The target is a TfoX C-terminal domain-containing protein from Oceanospirillaceae.

Target sequence: MVAISSLKNLGEKSAEQLLTVGIKSAEELRQVGAVEAYVLLKRHYQKGISLNFLYAMEAGLRNIHWQDITIDEKLVLQTQVEALMEIYQNYDKL

Starting nanobody, numbered sequentially rather than by an antibody scheme: DVQLVESGGGLVNPGGSLRLSCAASGRTSRRIRSGWFRQAPGKEREFVVAIPVVIPNPDAVSLEGRFTISRDNAKNTVYLQINSLRPEDTAVYYCASLEISLLTETPKVYFSIYWGQGTLVTVSS

Here is the predicted structure of the unmutated complex.
Amino acid sequence: MVAISSLKNLGEKSAEQLLTVGIKSAEELRQVGAVEAYVLLKRHYQKGISLNFLYAMEAGLRNIHWQDITIDEKLVLQTQVEALMEIYQNYDKL
Amino acid sequence: DVQLVESGGGLVNPGGSLRLSCAASGRTSRRIRSGWFRQAPGKEREFVVAIPVVIPNPDAVSLEGRFTISRDNAKNTVYLQINSLRPEDTAVYYCASLEISLLTETPKVYFSIYWGQGTLVTVSS
């Protein structure tokens, strides 16, 4: 089991926050993916979870610095977050 | 495709309890939310309770606290425990799963809602 805090761009605070939404390891974070993990965090914490955390998770899974994520890639990630947030909200109203 | 099968419904006296099961089969890659809905005769379907699949949650509780949702990942099964049953709980209970697909280079998120066929709960006097 590989600790989340061993991933590039992620530290102990990131690992603690991901644990609150049930993500315990780097392997589990890879299975869930950065977009889904970010949405779970936003829904759990309500505030205090910034887009930089989204980029840090994505970059960590790619083993690159978060600053190397391109503007186009950031837009895709943000758009996916917004869509997934809406899908979660609409599920409860079925 | 995913198939959901509910079971555990039946006739029960007021004050009794039931555990409903929702077993998933087929291609089940990413169930990110699983939950329960119910529809009483002559009424609109209503949401009961749900959990994200990633978060283990024996603590997810309905509006009244009588409903507890849990899961067994090894069996691909989500459970609804209903305690202190009342006549107004009489309904067909449905489970529903939300699955998603994220593609690396496209902003669109694809999703599917899968429904079971329902299991009838009847609470009599």

All structures and effects on binding described here are computed predictions, not laboratory measurements.

The first design gives the binder methionine in place of both Arg30 and Arg33, proline in place of Gly35 and alanine in place of Ile55. The arginines form salt bridges with target Glu36 and Asp92 respectively, Gly35 hydrogen-bonds through its backbone to target Tyr91, and Ile55 touches target Val21. Computed binding goes down sharply, and the starting nanobody remains the reference, the best design so far. No reliable placement emerges, perhaps because two salt bridges disappear while proline constrains a hydrogen-bonding backbone.

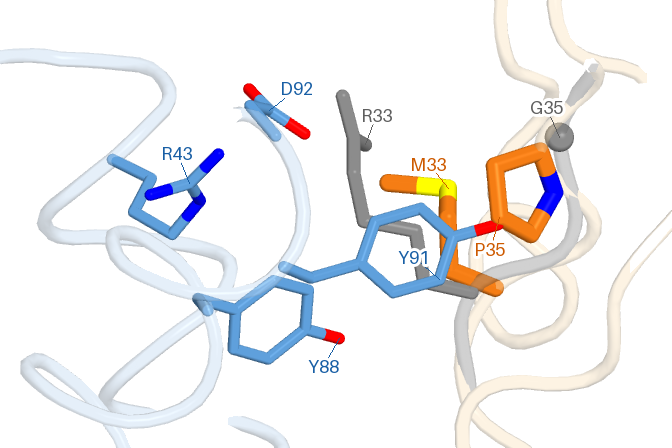
Methionine in place of Arg33 and proline in place of Gly35, with old side chains gray, new ones orange, and target Arg43, Tyr88, Tyr91 and Asp92 blue. Each close-up shows one of several predicted models, with close polar atoms joined by dashes; a bond that most other predictions lack is treated as absent in the text.

Serine in place of Glu99 and arginine in place of Thr104 alter two residues of the binder's CDR3 loop that lack steady target contacts. This design comes out far behind in the prediction. Its position on the target is uncertain, and the contacts do not explain why.

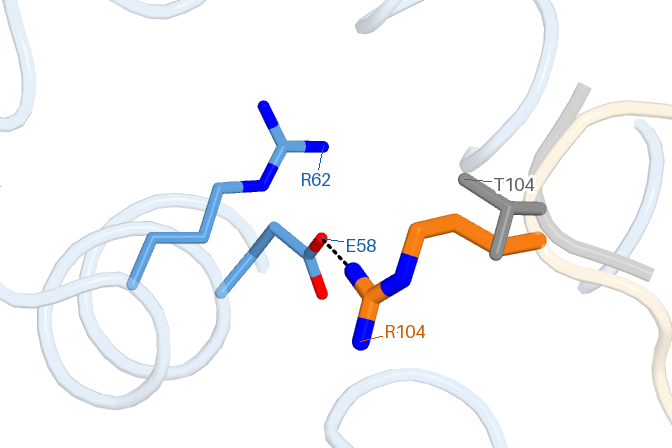
Arginine in place of Thr104, near target Glu58 and Arg62.

The next design has lysine in place of Arg30, alanine in place of Gly35, valine in place of Ile55 and proline in place of Val109. The first three originals meet target Glu36, Tyr91 and Val21, while Val109 rests against target Gln80, Ala83 and Ile87. The modelled interaction gets much weaker, with no dependable arrangement. Proline may distort CDR3 along the target helix, although the milder substitutions could also contribute.

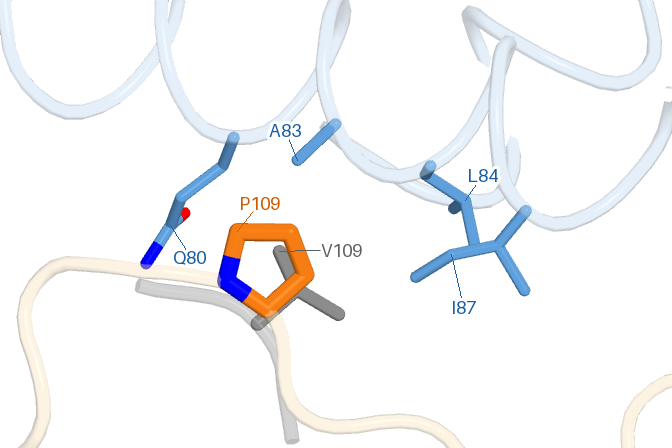
Proline in place of Val109, beside target Gln80, Ala83 and Ile87.

Isoleucine in place of Arg33 comes with arginine in place of Val53, lysine in place of Pro58 and serine in place of Glu105. Only Arg33 has steady contacts, lying against target Tyr88 and Tyr91 and pairing with Asp92, close to the target's positive Arg43. Computed binding goes up, and all four mutations enter the reference. Ile33 keeps both tyrosine contacts without the like charge, and Arg53 takes over the salt bridge to target Glu36 from binder Arg30. Binder Phe47 and Ala50 also gain contact with target Tyr91, while Lys58 and Ser105 stay free. Better nonpolar enclosure of that tyrosine and the relocated salt bridge are plausible causes, though neither is isolated.

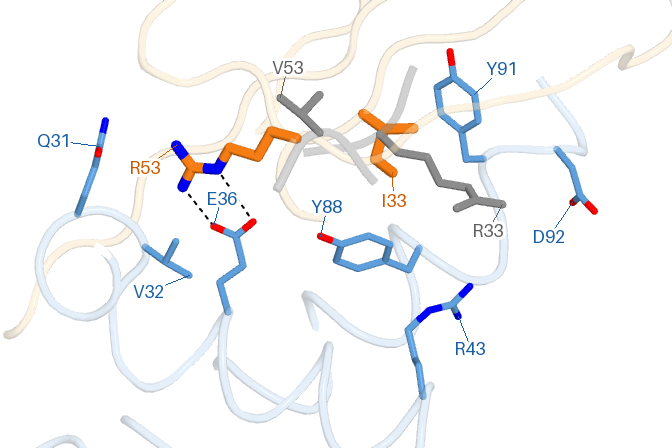
Isoleucine in place of Arg33 and arginine in place of Val53, with target Glu36, Arg43, Tyr88 and Tyr91.

Another design carries valine in place of Ile32, isoleucine in place of Leu102, glycine in place of Leu103 and leucine in place of Pro107. The original residues contact target Tyr88, Val35, Gln80 and Thr79 respectively. It falls far behind in the prediction and has no well-defined placement. Adding glycine while removing proline may leave CDR3 too flexible.

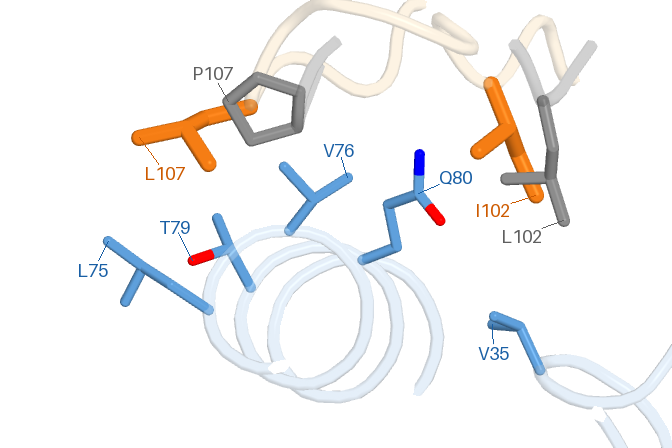
Leucine in place of Pro107 and isoleucine in place of Leu102, near target Val35 and Thr79.

Threonine in place of Ser34, arginine in place of both Pro56 and Thr104, and asparagine in place of Thr106 follow. Ser34 and Thr104 graze target Tyr91 and Val76, Pro56 lies on target Thr20 and Val21, and the Thr106 backbone hydrogen-bonds to target Gln80. The modelled interaction gets stronger, making this the reference. Thr34 and Asn106 preserve the earlier contacts, Arg56 brushes target Leu19 and Gly22, and Arg104 lies against target Arg62 despite their like charges. These contacts do not readily explain the gain, but Arg104, seen earlier in a losing pair, is evidently tolerated here.

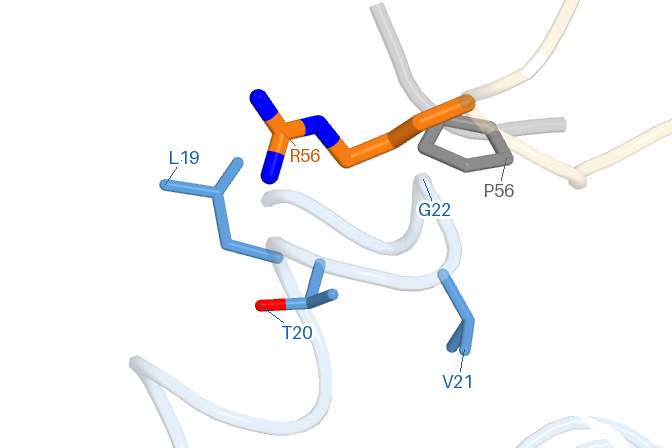
Arginine in place of Pro56, beside target Leu19 through Gly22.

The binder next receives methionine in place of Ile32, lysine in place of Leu98, lysine in place of Arg104 and isoleucine in place of Pro107. Ile32 touches target Glu36 and Tyr88, Leu98 covers target Ile87 and Tyr91, and the other two meet target Arg62 and Thr79. Computed binding drops steeply, leaving no trustworthy complex. Burying a lysine charge in the nonpolar patch at binder position 98 is one likely cost.

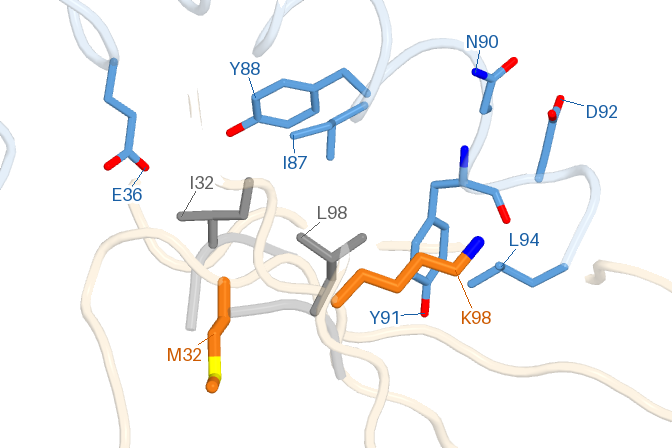
Lysine in place of Leu98 and methionine in place of Ile32, with target Glu36, Ile87, Tyr88 and Tyr91.

Leucine in place of Arg53 and isoleucine in place of Ala96 change the salt-bridge partner of target Glu36 and a residue whose backbone bonds to target Tyr91. The prediction puts this design far behind. Its binding geometry is unresolved, but leucine cannot pair with glutamate, and isoleucine may crowd the tyrosine.

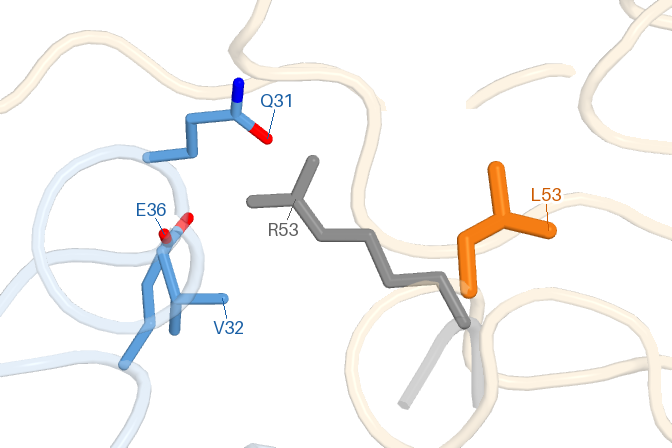
Leucine in place of Arg53, near target Gln31, Val32 and Glu36.

Tryptophan in place of both Ile32 and Ala96 accompanies arginine in place of Leu102 and methionine in place of Val109. The originals' target partners include Tyr88, Tyr91, Val35 and Ala83 respectively. The modelled interaction becomes far weaker, and no clear docking emerges. All four side chains grow, which may overfill a closely fitted surface.

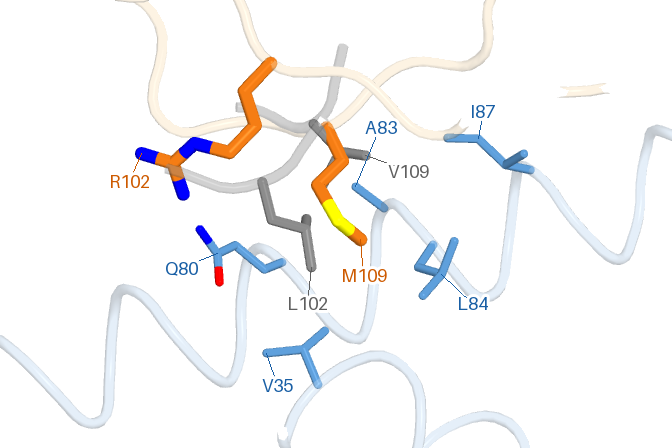
Methionine in place of Val109 and arginine in place of Leu102, with target Val35, Gln80, Ala83 and Ile87.

Valine in place of Leu102 and serine in place of Pro107 affect contacts with target Val35 and Gln80, and with target Thr79, respectively. Computed binding goes far down, without a credible placement. Valine's shorter reach and the loss of proline's rigidity could both loosen CDR3.

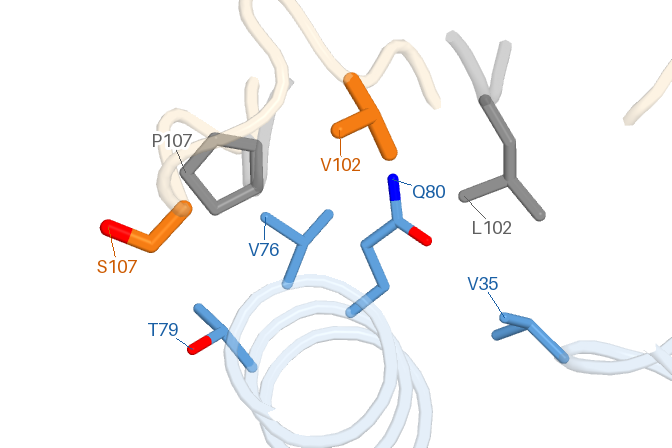
Serine in place of Pro107 and valine in place of Leu102, near target Val35, Thr79 and Gln80.

Tyrosine in place of Gly35 is paired with glutamine in place of Pro52. The glycine backbone bonds to target Tyr91, while the proline lightly touches target Leu40 and Tyr88. In the prediction, the pair comes out far behind. The complex is poorly defined, possibly because an aromatic ring at binder position 35 takes space that target Tyr91 needs.

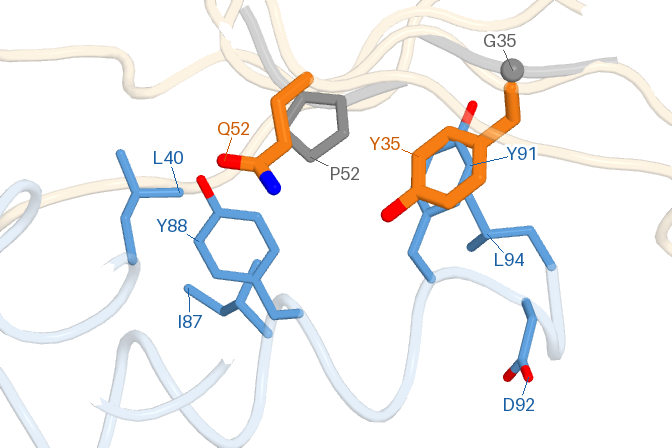
Glutamine in place of Pro52 and tyrosine in place of Gly35, with target Leu40, Tyr88 and Tyr91.

Isoleucine in place of Arg31 and aspartate in place of Tyr110 change two binder residues with no lasting target contact. The design comes out ahead in the prediction and becomes the reference. Neither new residue engages the target, although binder Val54 gains contact with target Ile23. An indirect effect on loop shape is possible, but the contacts leave the cause open.

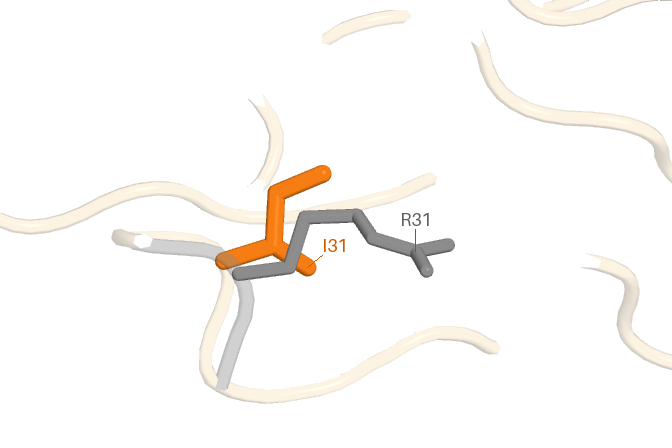
Isoleucine in place of Arg31, with no target residue close enough to draw.

The following design has alanine in place of Ile33, glutamine in place of Arg53, glutamate in place of Ser105 and valine in place of Ile113. Ile33 covers target Tyr88 and Tyr91, Arg53 pairs with target Glu36, Ser105 grazes target Val76, and Ile113 meets target Leu94. The modelled interaction weakens greatly. The binder shifts, Ala33 touches target Ile87 instead, and the other three make no steady contact. Lost nonpolar bulk and the missing salt bridge probably both matter.

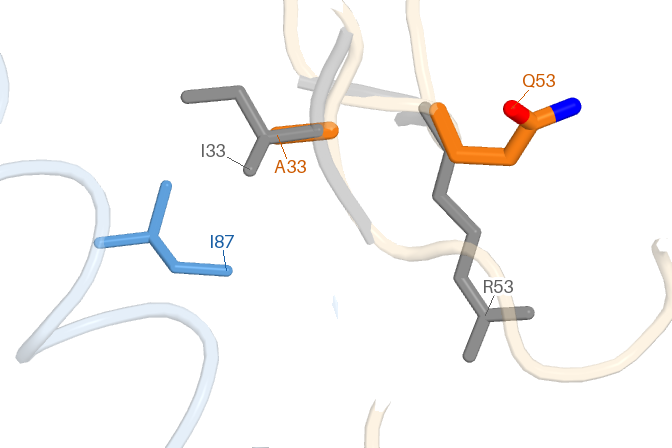
Alanine in place of Ile33 and glutamine in place of Arg53, with target Ile87.

Arginine in place of Ile32 joins serine in place of Gly35, tyrosine in place of Val54 and leucine in place of Pro107. The originals' target contacts include Tyr88, Tyr91, Ile23 and Thr79 respectively. Computed binding goes down heavily. Yet Arg32 forms a salt bridge with target Glu36, Ser35 hydrogen-bonds to target Tyr91, the Tyr54 backbone bonds to target Gly22, and Leu107 reaches target Val76. Meanwhile binder Phe37 and Phe47 lose target Tyr91, and binder Arg45 releases target Leu94, suggesting that the new contacts cannot repay disruption of this framework patch.

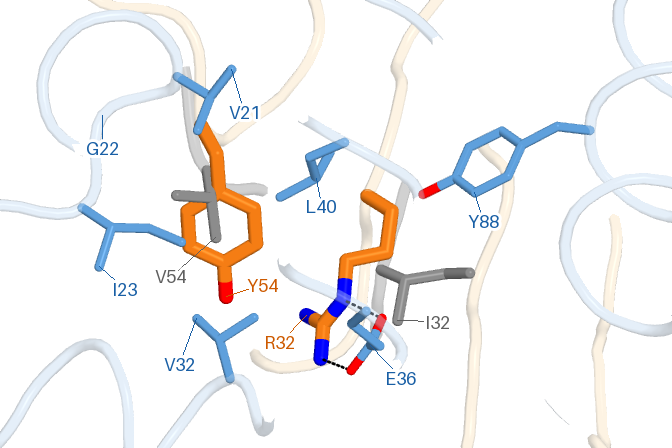
Tyrosine in place of Val54 and arginine in place of Ile32, near target Gly22, Glu36, Leu40 and Tyr88.

In the binder's CDR2, one design combines serine in place of Pro52, lysine in place of Arg53, aspartate in place of Ile55 and tyrosine in place of Arg56. The originals meet target Leu40, Glu36, Val21 (lightly) and Gly22. The modelled interaction gets weaker. Lys53 keeps the salt bridge and Tyr56 hydrogen-bonds to target His44, but Ser52 only grazes target Tyr88 and Asp55 has no steady partner. Contacts lost elsewhere, with target Tyr88, Leu94 and Ile23, may outweigh the additions.

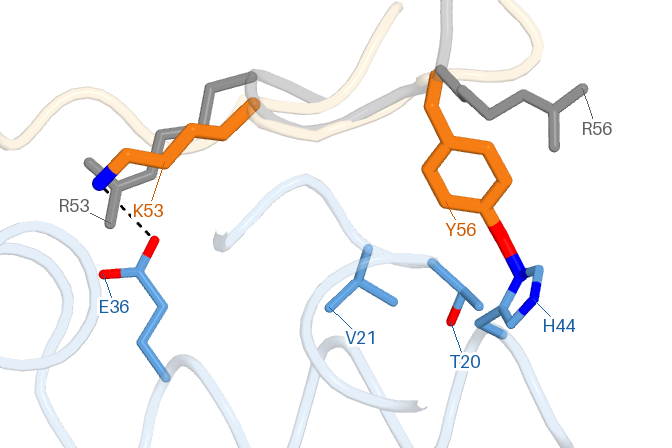
Tyrosine in place of Arg56 and lysine in place of Arg53, with target Thr20, Val21, Glu36 and His44.

Valine in place of Ile33 comes with tyrosine in place of Val54, methionine in place of Arg56 and tryptophan in place of Arg104. Ile33 touches target Tyr88 and Tyr91, Val54 meets target Ile23 and Leu40, and the arginines lie by target Gly22 and Arg62. This design lands far behind in the prediction. Val33 and Tyr54 retain those contacts, Met56 loses its partner, and Trp104 spreads over target Arg62, Glu73 and Leu77. The contacts do not account for so large a loss.

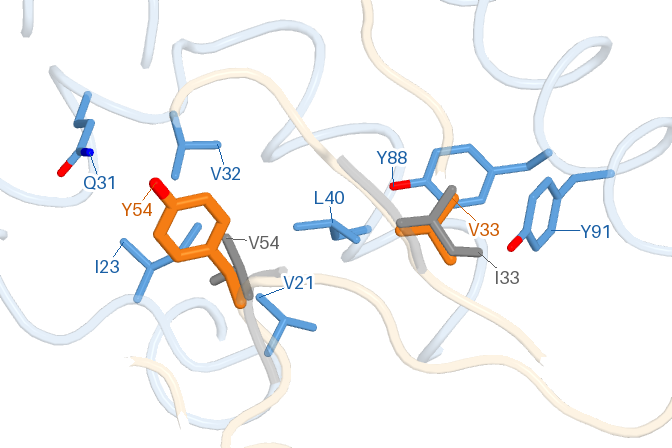
Tyrosine in place of Val54 and valine in place of Ile33, near target Ile23, Leu40, Tyr88 and Tyr91.

The best design overall is the reference completed by Ile31 and Asp110, which also carries Ile33, Thr34, Arg53, Arg56, Lys58, Arg104, Ser105 and Asn106. It comes out far ahead of the starting nanobody in the prediction, with a confidently modelled interface.

Its sequence is: DVQLVESGGGLVNPGGSLRLSCAASGRTSRIIITGWFRQAPGKEREFVVAIPRVIRNKDAVSLEGRFTISRDNAKNTVYLQINSLRPEDTAVYYCASLEISLLRSNPKVDFSIYWGQGTLVTVSS

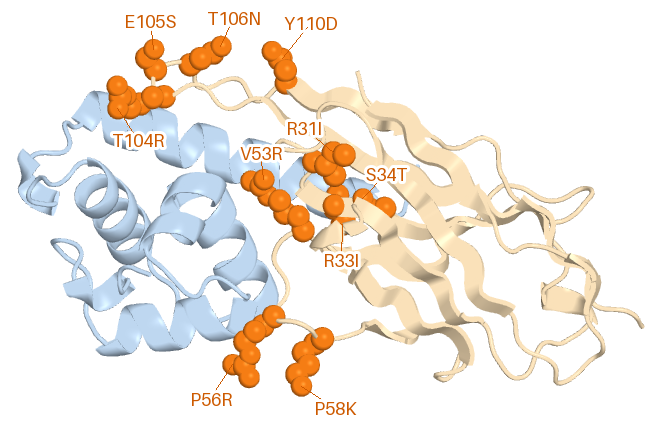
The whole final complex, with the target pale blue, the binder pale orange and side chains that differ from the start as orange spheres.

The predictions favor a binder that covers the target helix from Thr79 to Tyr91 with closely fitted nonpolar side chains. Binder Ile33, Phe37, Phe47, Ala50 and Leu98 surround target Tyr91, while the small Gly35 and Ala96 offer it backbone hydrogen bonds. Binder Ile32, Ile100, Leu102, Pro107, Val109 and Phe111 follow the helix, and the backbone at binder positions 103 and 106 holds target Gln80. At the edges, the models favor a positive residue at binder position 53 facing target Glu36, a compact Val54, and binder Arg45, Ile113 and Trp115 around target Leu94.

The predictions disfavor designs that enlarge binder Gly35 or Ala96, shrink Ile33, put charge into the nonpolar contacts, or replace Ile32, Leu102 or Pro107. Because the mutations always come in groups, these are patterns rather than isolated effects. Taken together, they favor preserving the fit around target Tyr91 and Leu94 over adding contacts elsewhere.